Scientist: The target is a PAAR motif-containing protein from Saccharopolyspora, with this sequence: MTGKLIDATTALHCPHGGRISAASGSSAVRVDGRQARTAADVFTVIGCPLMINGHRDPCLTVRWNPPSQAVLVDGVPLLLDSTDGQCFGADLVPRGRPVVRGGSEVSSR

The starting design is a 73-residue minibinder: RNYDLSKQPVDDAKGKVFLSPGQTDANGKKGVLVLIRLKGKSPILEFIDSESEIDDVDMSKKMKKAVKKALKQ

Predicted starting complex, target first:
Amino acid sequence: MTGKLIDATTALHCPHGGRISAASGSSAVRVDGRQARTAADVFTVIGCPLMINGHRDPCLTVRWNPPSQAVLVDGVPLLLDSTDGQCFGADLVPRGRPVVRGGSEVSSR
Amino acid sequence: RNYDLSKQPVDDAKGKVFLSPGQTDANGKKGVLVLIRLKGKSPILEFIDSESEIDDVDMSKKMKKAVKKALKQ
């Protein structure tokens, strides 16, 4: 599986229009002066408007499931626009895949 | 650790490569993380852990020599 690097300039949203924000942890790689995103970064959703049965039930977090063949930096997988990801609501209820737009033109596996 | 693949390239008429030695793959093998920017082509991030892999990668002779040197670090 190949794809383009997700980096600090990549626009990430939940399927309902909430903005996905990444908190830089121990990120190990800068490419073109931009920080590449890794599976160790913390991803939260802000402003998801989802309502279920008249109640607010927004996306809150994102988890990524990178493949075993992913390129690692300091033992941590780099994330690509092709990386399997899931947005979750309260109690880790799955809400759909993150939407990835723009960012790096660098390809990787 | 932080690695900056935007500094100190190996540069020639074919393009640029940026190297980060001392990386470890999923199997624990040491190698070099390589950002390859050839003129007229999309950039590629590769992990190279052996000299035999270098011949499979589209790089100039100067670039390949630099990767071989970095593998020894």
């Amino acid at each position: 599986m190949t794809g383009k690097l997700i980096d600090a300039t990549t626009a990430l949203h939940c399927p309902h229009g909430g903005r996905i924000s990444a908190a830089s942890g121990s990120s190990a790689v800068r490419v073109d002066g931009r920080q590449a995103r890794t599976a160790a970064d913390v991803f939260t959703v802000i402003g998801c408007p989802l309502m279920i049965n008249g109640h607010r039930d927004p996306c809150l977090t994102v988890r990524w499931n990178p493949p075993s063949q992913a390129v690692l930096v300091d033992g941590v997988p780099l994330l690509l626009d092709s990386t399997d990801g899931q947005c979750f609501g309260a109690d880790l209820v799955p809400r759909g895949r993150p939407v990835v737009r723009g960012g790096s033109e660098v390809s990787s596996r | 650790r932080n690695y900056d693949l935007s500094k100190q390239p190996v540069d020639d008429a074919k393009g640029k490569v940026f190297l980060s030695p001392g990386q470890t793959d999923a199997n624990g093998k040491k190698g070099v993380l390589v950002l390859i920017r050839l003129k007229g082509k999309s950039p590629i991030l590769e992990f190279i852990d052996s000299e035999s892999e270098i011949d499979d990668v589209d790089m100039s002779k100067k670039m390949k020599k630099a990767v071989k040197k970095a593998l020894k670090q």

Where does it sit?

Colleague: The structures and the effect of each mutation are computed, not measured. The site combines a target strand around A28 to R30 with loops around V71 to D74 and E105 to S108. Binder Y3 and L5 make backbone hydrogen bonds to the strand, while binder P43 and L45 make them to target S107. Binder L35 rests against target V31 and V106, and binder R37 forms a salt bridge with target D32.

Scientist: Is the A26Y, P43Y variant worth synthesizing for tighter binding?

Colleague: No, it is predicted to bind far worse. Binder Y26 meets target L72 more fully than alanine does, and binder Y43 keeps proline's contacts while adding a backbone hydrogen bond to target E105. These contacts don't explain the loss.

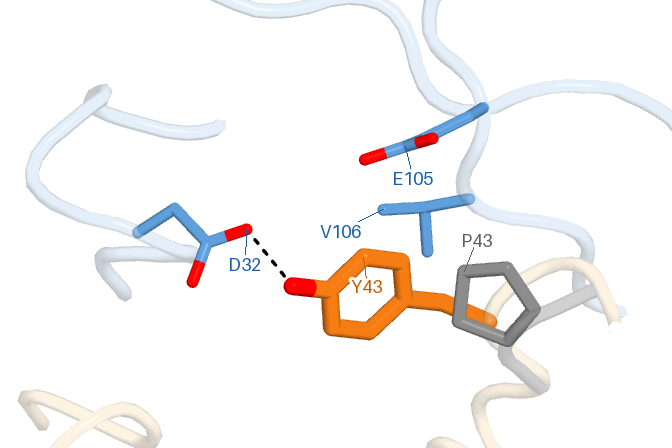
P43Y near target D32, E105 and V106, with the old side chain gray, the new one orange and target residues blue. Here and below, any dashes link polar atoms that lie close in one sampled model; some don't hold up in repeat predictions, and the text doesn't count them.

Scientist: Do Q23A and L33A make this a weaker binder?

Colleague: Yes, far weaker in the prediction. Binder Q23 and L33 only graze the target's V71 to D74 loop, and the variant cannot be placed reliably. Trimming two strand residues may remove support beneath the binding face.

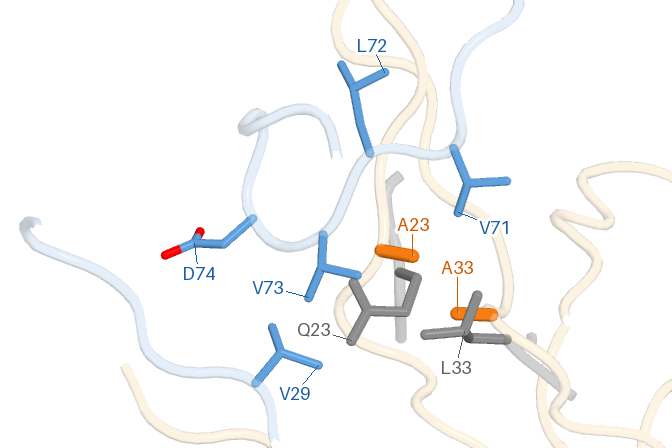
Q23A and L33A beside target V29 and V71 to D74.

Scientist: Is binding better after R1A and L33P, or not?

Colleague: No, it is predicted to be worse. Binder A1 gains a hydrogen bond from its backbone to target D74, but binder Y3 loses its bond to that residue. Binder P33 still brushes target V71 but no longer V73. Proline lacks a backbone NH and may disturb the strand.

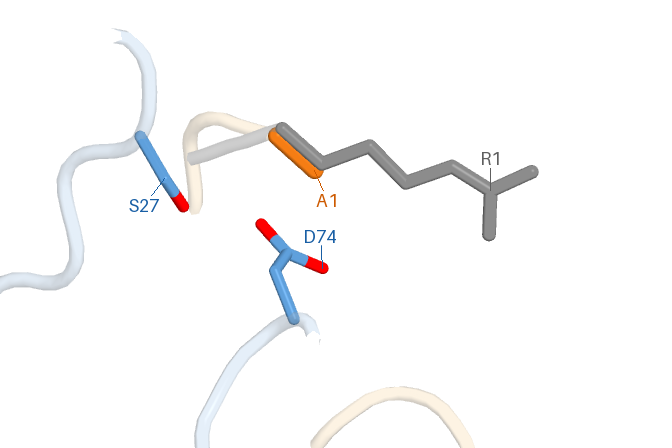
R1A with target S27 and D74.

Scientist: R1M with N2Y: keep or toss?

Colleague: Either, since predicted binding is about the same, so the incumbent stays. Both positions start with only faint contacts. Binder M1 now pairs its backbone with target S26 and A28, and binder Y2 lies against A28, with no evident payoff.

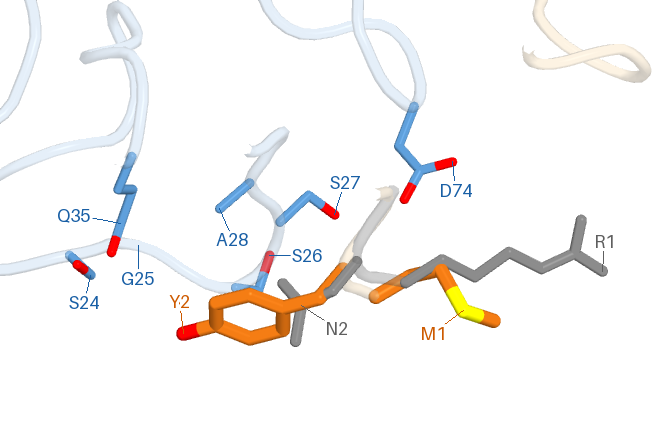
R1M and N2Y alongside target S24 to A28, Q35 and D74.

Scientist: Any binding benefit from L5H and I44L?

Colleague: No predicted benefit or harm, and neither is adopted. Binder H5 trades a backbone bond to target R30 for contact with V31, while binder L44 sits more firmly on target S107. Target D74 gains a hydrogen bond from binder Q23 and loses one from binder Y3. The exchanges may cancel.

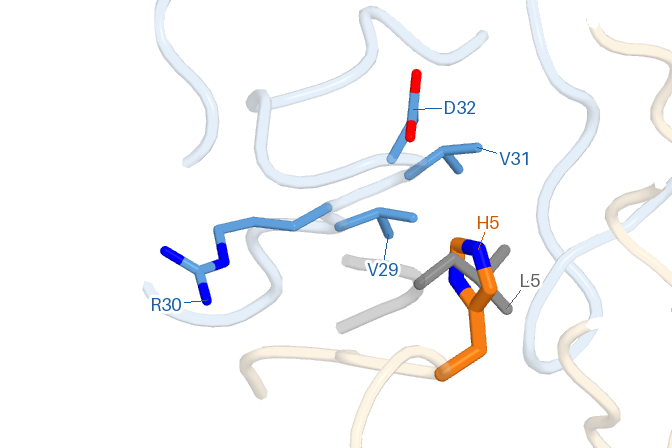
L5H beside target V29 to D32.

Scientist: Is the D4S, S6T variant worth making?

Colleague: Probably not; modelled binding looks unchanged. Binder position 4 skims target R30 either way. Binder T6 loses serine's contact with target D32, and binder Y3 loses its hydrogen bond to target D74, suggesting that neither interaction is essential.

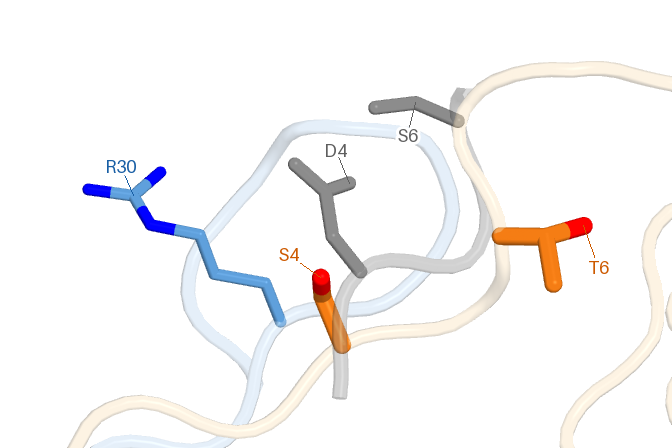
S6T and D4S near target R30, with the old binder overlaid on the new pose.

Scientist: I was wondering whether Q23W with L45T weakens binding.

Colleague: Yes, the predicted drop is large, with no dependable binding arrangement. In the incumbent, binder Q23 lightly meets target L72 to D74, and binder L45 nestles against the target's L5 while its backbone bonds to target S107 and S108. Threonine may cover that hydrophobic spot poorly, or tryptophan may crowd the loop.

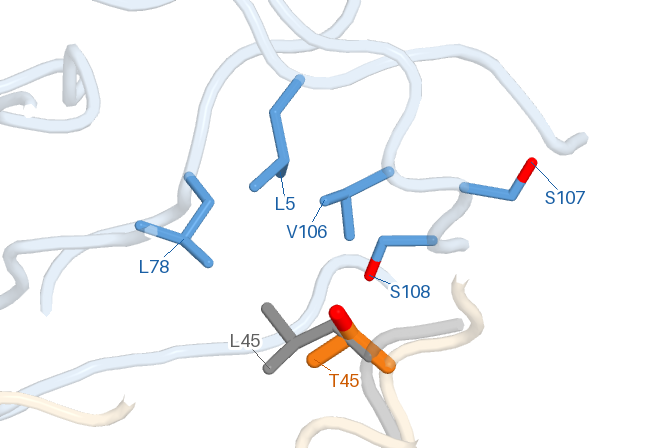
L45T overlaid on the earlier design's pose, with target L5, L78 and V106 to S108.

Scientist: Is binding better after D25A and L33K?

Colleague: No, it is expected to be far worse, and the variant's placement is uncertain. Originally, binder D25 grazes target L72, and binder L33 grazes target V71 and V73. A charge beside those valines could be costly, though D25A may contribute.

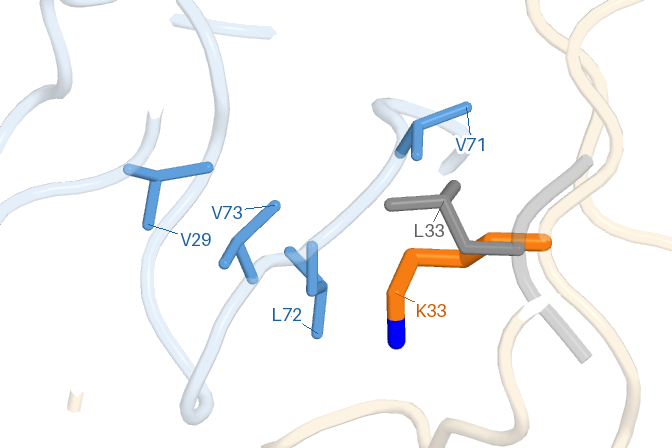
L33K among target V29, V71, L72 and V73.

Scientist: R37Q with L45Y: keep or toss?

Colleague: Toss; predicted binding worsens sharply, and no convincing complex emerges. Glutamine cannot reproduce binder R37's salt bridge to target D32, and tyrosine may be too bulky where binder L45 meets the target's L5. The pair doesn't separate those effects.

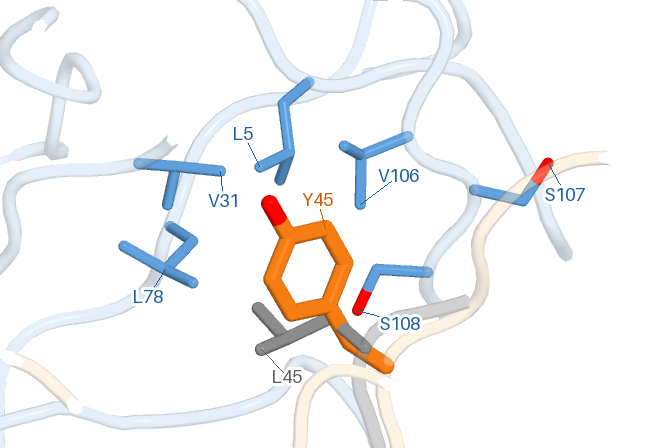
L45Y superposed on the earlier design's pose, with target L5, V31, L78 and V106 to S108.

Scientist: Any benefit from R1W and P43W?

Colleague: None. They are a large predicted liability, leaving no trustworthy pose. In the incumbent, binder R1 skirts the target strand and binder P43 fits against target E105 and V106. Both variants with an aromatic at binder position 43 fare badly, hinting that compact proline suits it, although each carries another mutation.

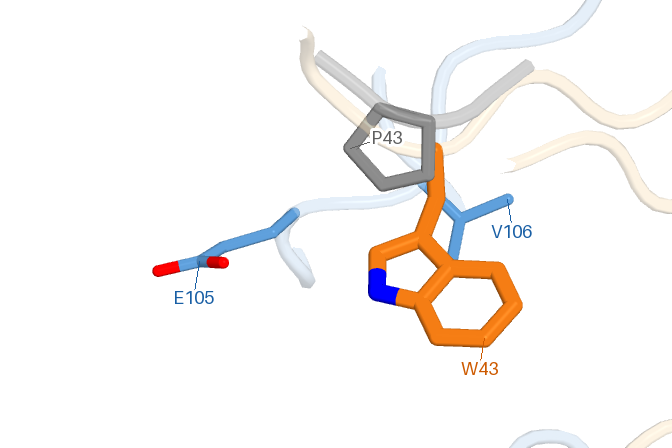
P43W next to target E105 and V106.

Scientist: Would the D4Q, I44Y variant be worth synthesizing?

Colleague: No, it is predicted to bind worse. Binder Y44 leans on target S107, which isoleucine hardly reaches, and binder Q4 only brushes target V29 and R30. Meanwhile, binder Y3 loses contact with target V73, and binder L5 loses its backbone bond to target R30. Those losses may outweigh the gain.

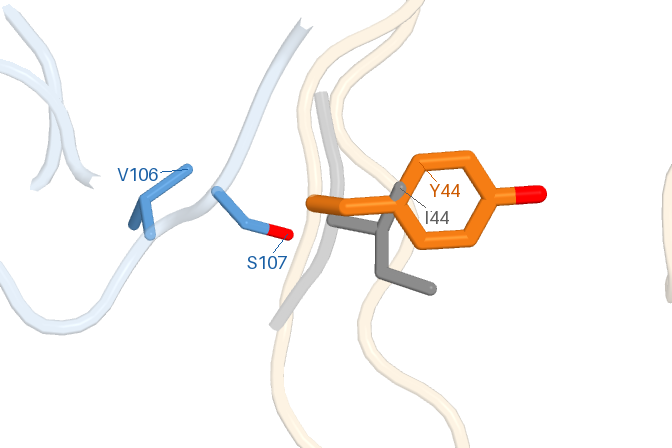
I44Y with target V106 and S107.

Scientist: Might L5V and I44P make it a weaker binder?

Colleague: Yes, much weaker by prediction, with no reliable placement. Binder L5 normally bonds to target R30's backbone. Binder I44 makes little contact itself, but lies between the residues that pair with target S107, so proline could distort that pairing. Valine's share is unclear.

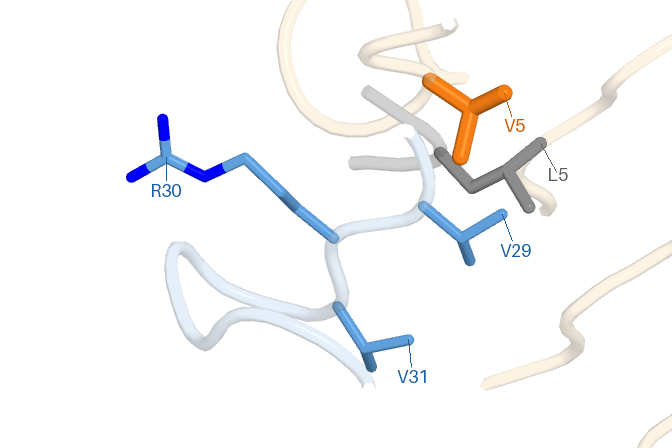
L5V beside target V29, R30 and V31.

Scientist: Is binding better after R37S and I44W, or not?

Colleague: Better, yes, as modelled, and this becomes the incumbent. Binder S37 gives up the salt bridge to target D32, while binder W44 turns a glancing contact with target S107 into packing. Binder Q23 and L33 settle against target V73 and V71, respectively, although binder P43 loses target E105 and binder L45 loses its bond to target S108. Better packing may outweigh the lost polar contacts, but neither mutation can take the credit alone.

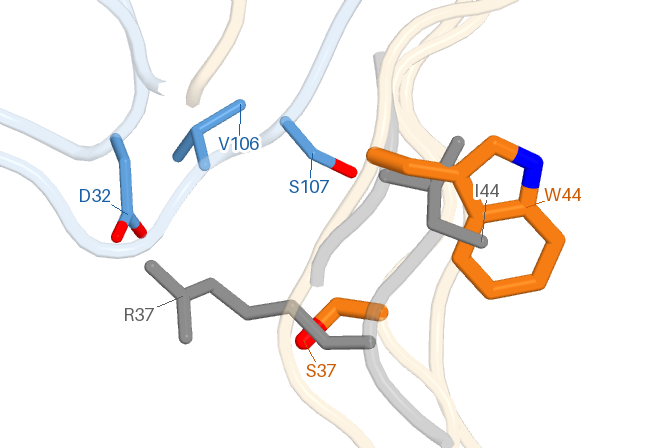
I44W and R37S with target D32, V106 and S107.

Scientist: Q23A with A26K on that incumbent: keep or toss?

Colleague: Keep; predicted binding improves, and both carry forward. Binder A23 gives up glutamine's packing against target V73 and its hydrogen bond to target D74, but binder T24 now bonds to D74 through backbone and side chain. Binder K26 makes fuller contact with target L72. Binder D4, L5 and S6 lose packing along target R30 to D32.

A smaller residue may let the target loop approach T24. Q23A also appears in the poor variant with L33A, so its effect may depend on its surroundings.

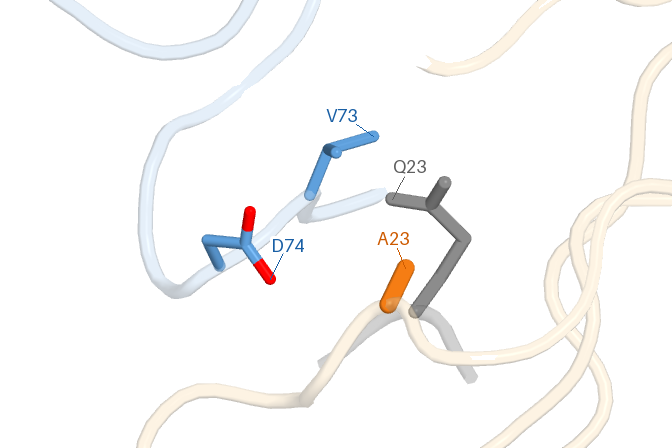
Q23A near target V73 and D74, with the old binder overlaid on the new pose.

Scientist: Any binding benefit from F47L and D55K?

Colleague: Yes, a predicted benefit, making this the incumbent. Binder L47, like phenylalanine, only skims target V71, L72 and R109. Binder position 55, in a helix, has no persistent target contact with either side chain. The contacts leave this gain unexplained.

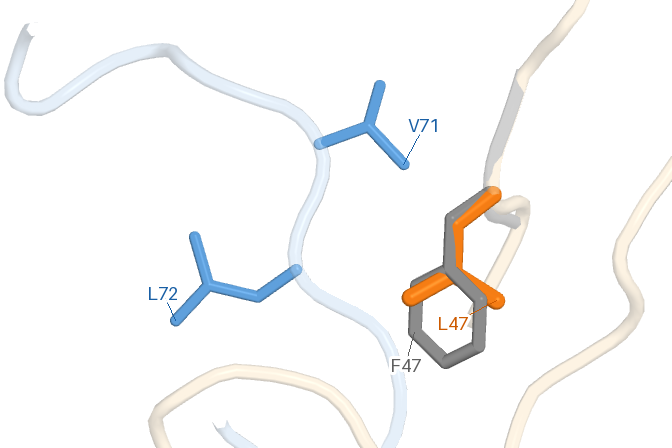
F47L near target V71 and L72.

Scientist: Is adding L5F and A23D worth a synthesis?

Colleague: No, that variant is predicted to bind far worse. Binder F5 keeps the backbone bond to target R30 and adds contact with V29 and V31. However, binder D23 sits near target D74, which loses packing with binder Y3 and some hydrogen bonding with binder T24. Repulsion between the aspartates is plausible, though not isolated.

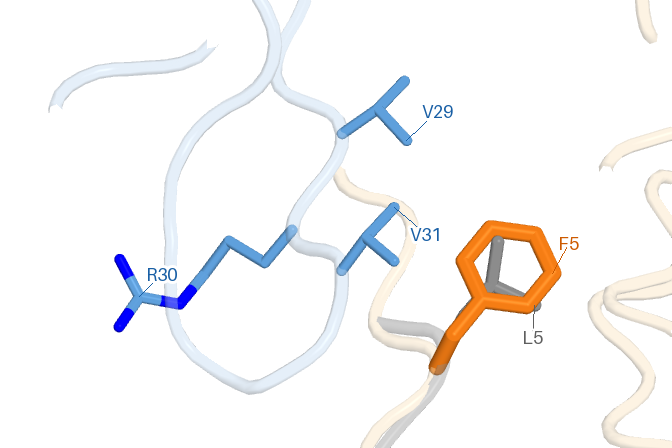
L5F alongside target V29, R30 and V31.

Scientist: Which design is best overall?

Colleague: The one carrying Q23A, A26K, R37S, I44W, F47L and D55K. Its predicted binding is far better than the starting design's, and its interface is modelled with confidence.

Its sequence is: RNYDLSKQPVDDAKGKVFLSPGATDKNGKKGVLVLISLKGKSPWLELIDSESEIKDVDMSKKMKKAVKKALKQ

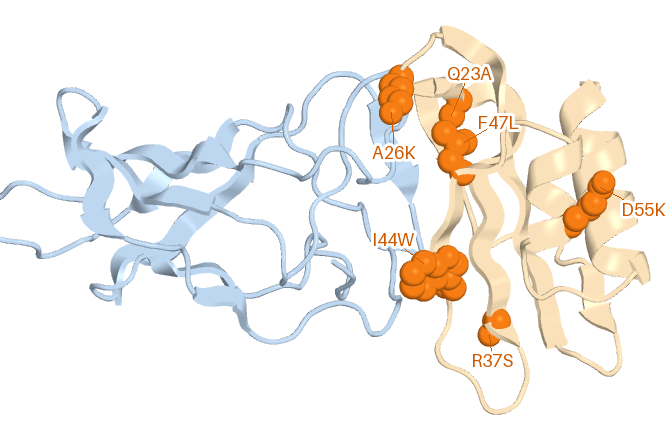
The whole final complex, with the target pale blue, the binder pale orange and side chains that differ from the start as orange spheres.

Scientist: So what does this target want from a binder?

Colleague: The predictions favor backbone pairing supported by hydrophobic packing. Binder R1, Y3 and L5 pair with the target strand at A28 and R30. Aromatic Y3 and aliphatic L33 on the binder cover target V29 and V73, while binder L35 covers target V31 and V106.

Target D74 is met by a positive charge, binder R1, and by hydrogen bonds from binder Y3 and T24. Nearby, the favored combination is a small side chain at binder position 23 and lysine at 26, whose long chain can lie against target L72.

At the target's tail, the predictions favor compact P43 and aliphatic L45 on the binder, both bonding to target S107's backbone. Between them, binder W44 spreads its broad ring over target T2 and S107 to R109, and acidic binder E46 forms a salt bridge with R109. The salt bridge to target D32 appears dispensable.

Because the mutations come in pairs, the cautions are tentative. On the binder, the predictions favor avoiding proline at 33 or 44, aromatics at 43, an acid or great bulk at 23, and replacement of the leucines at 33 and 45.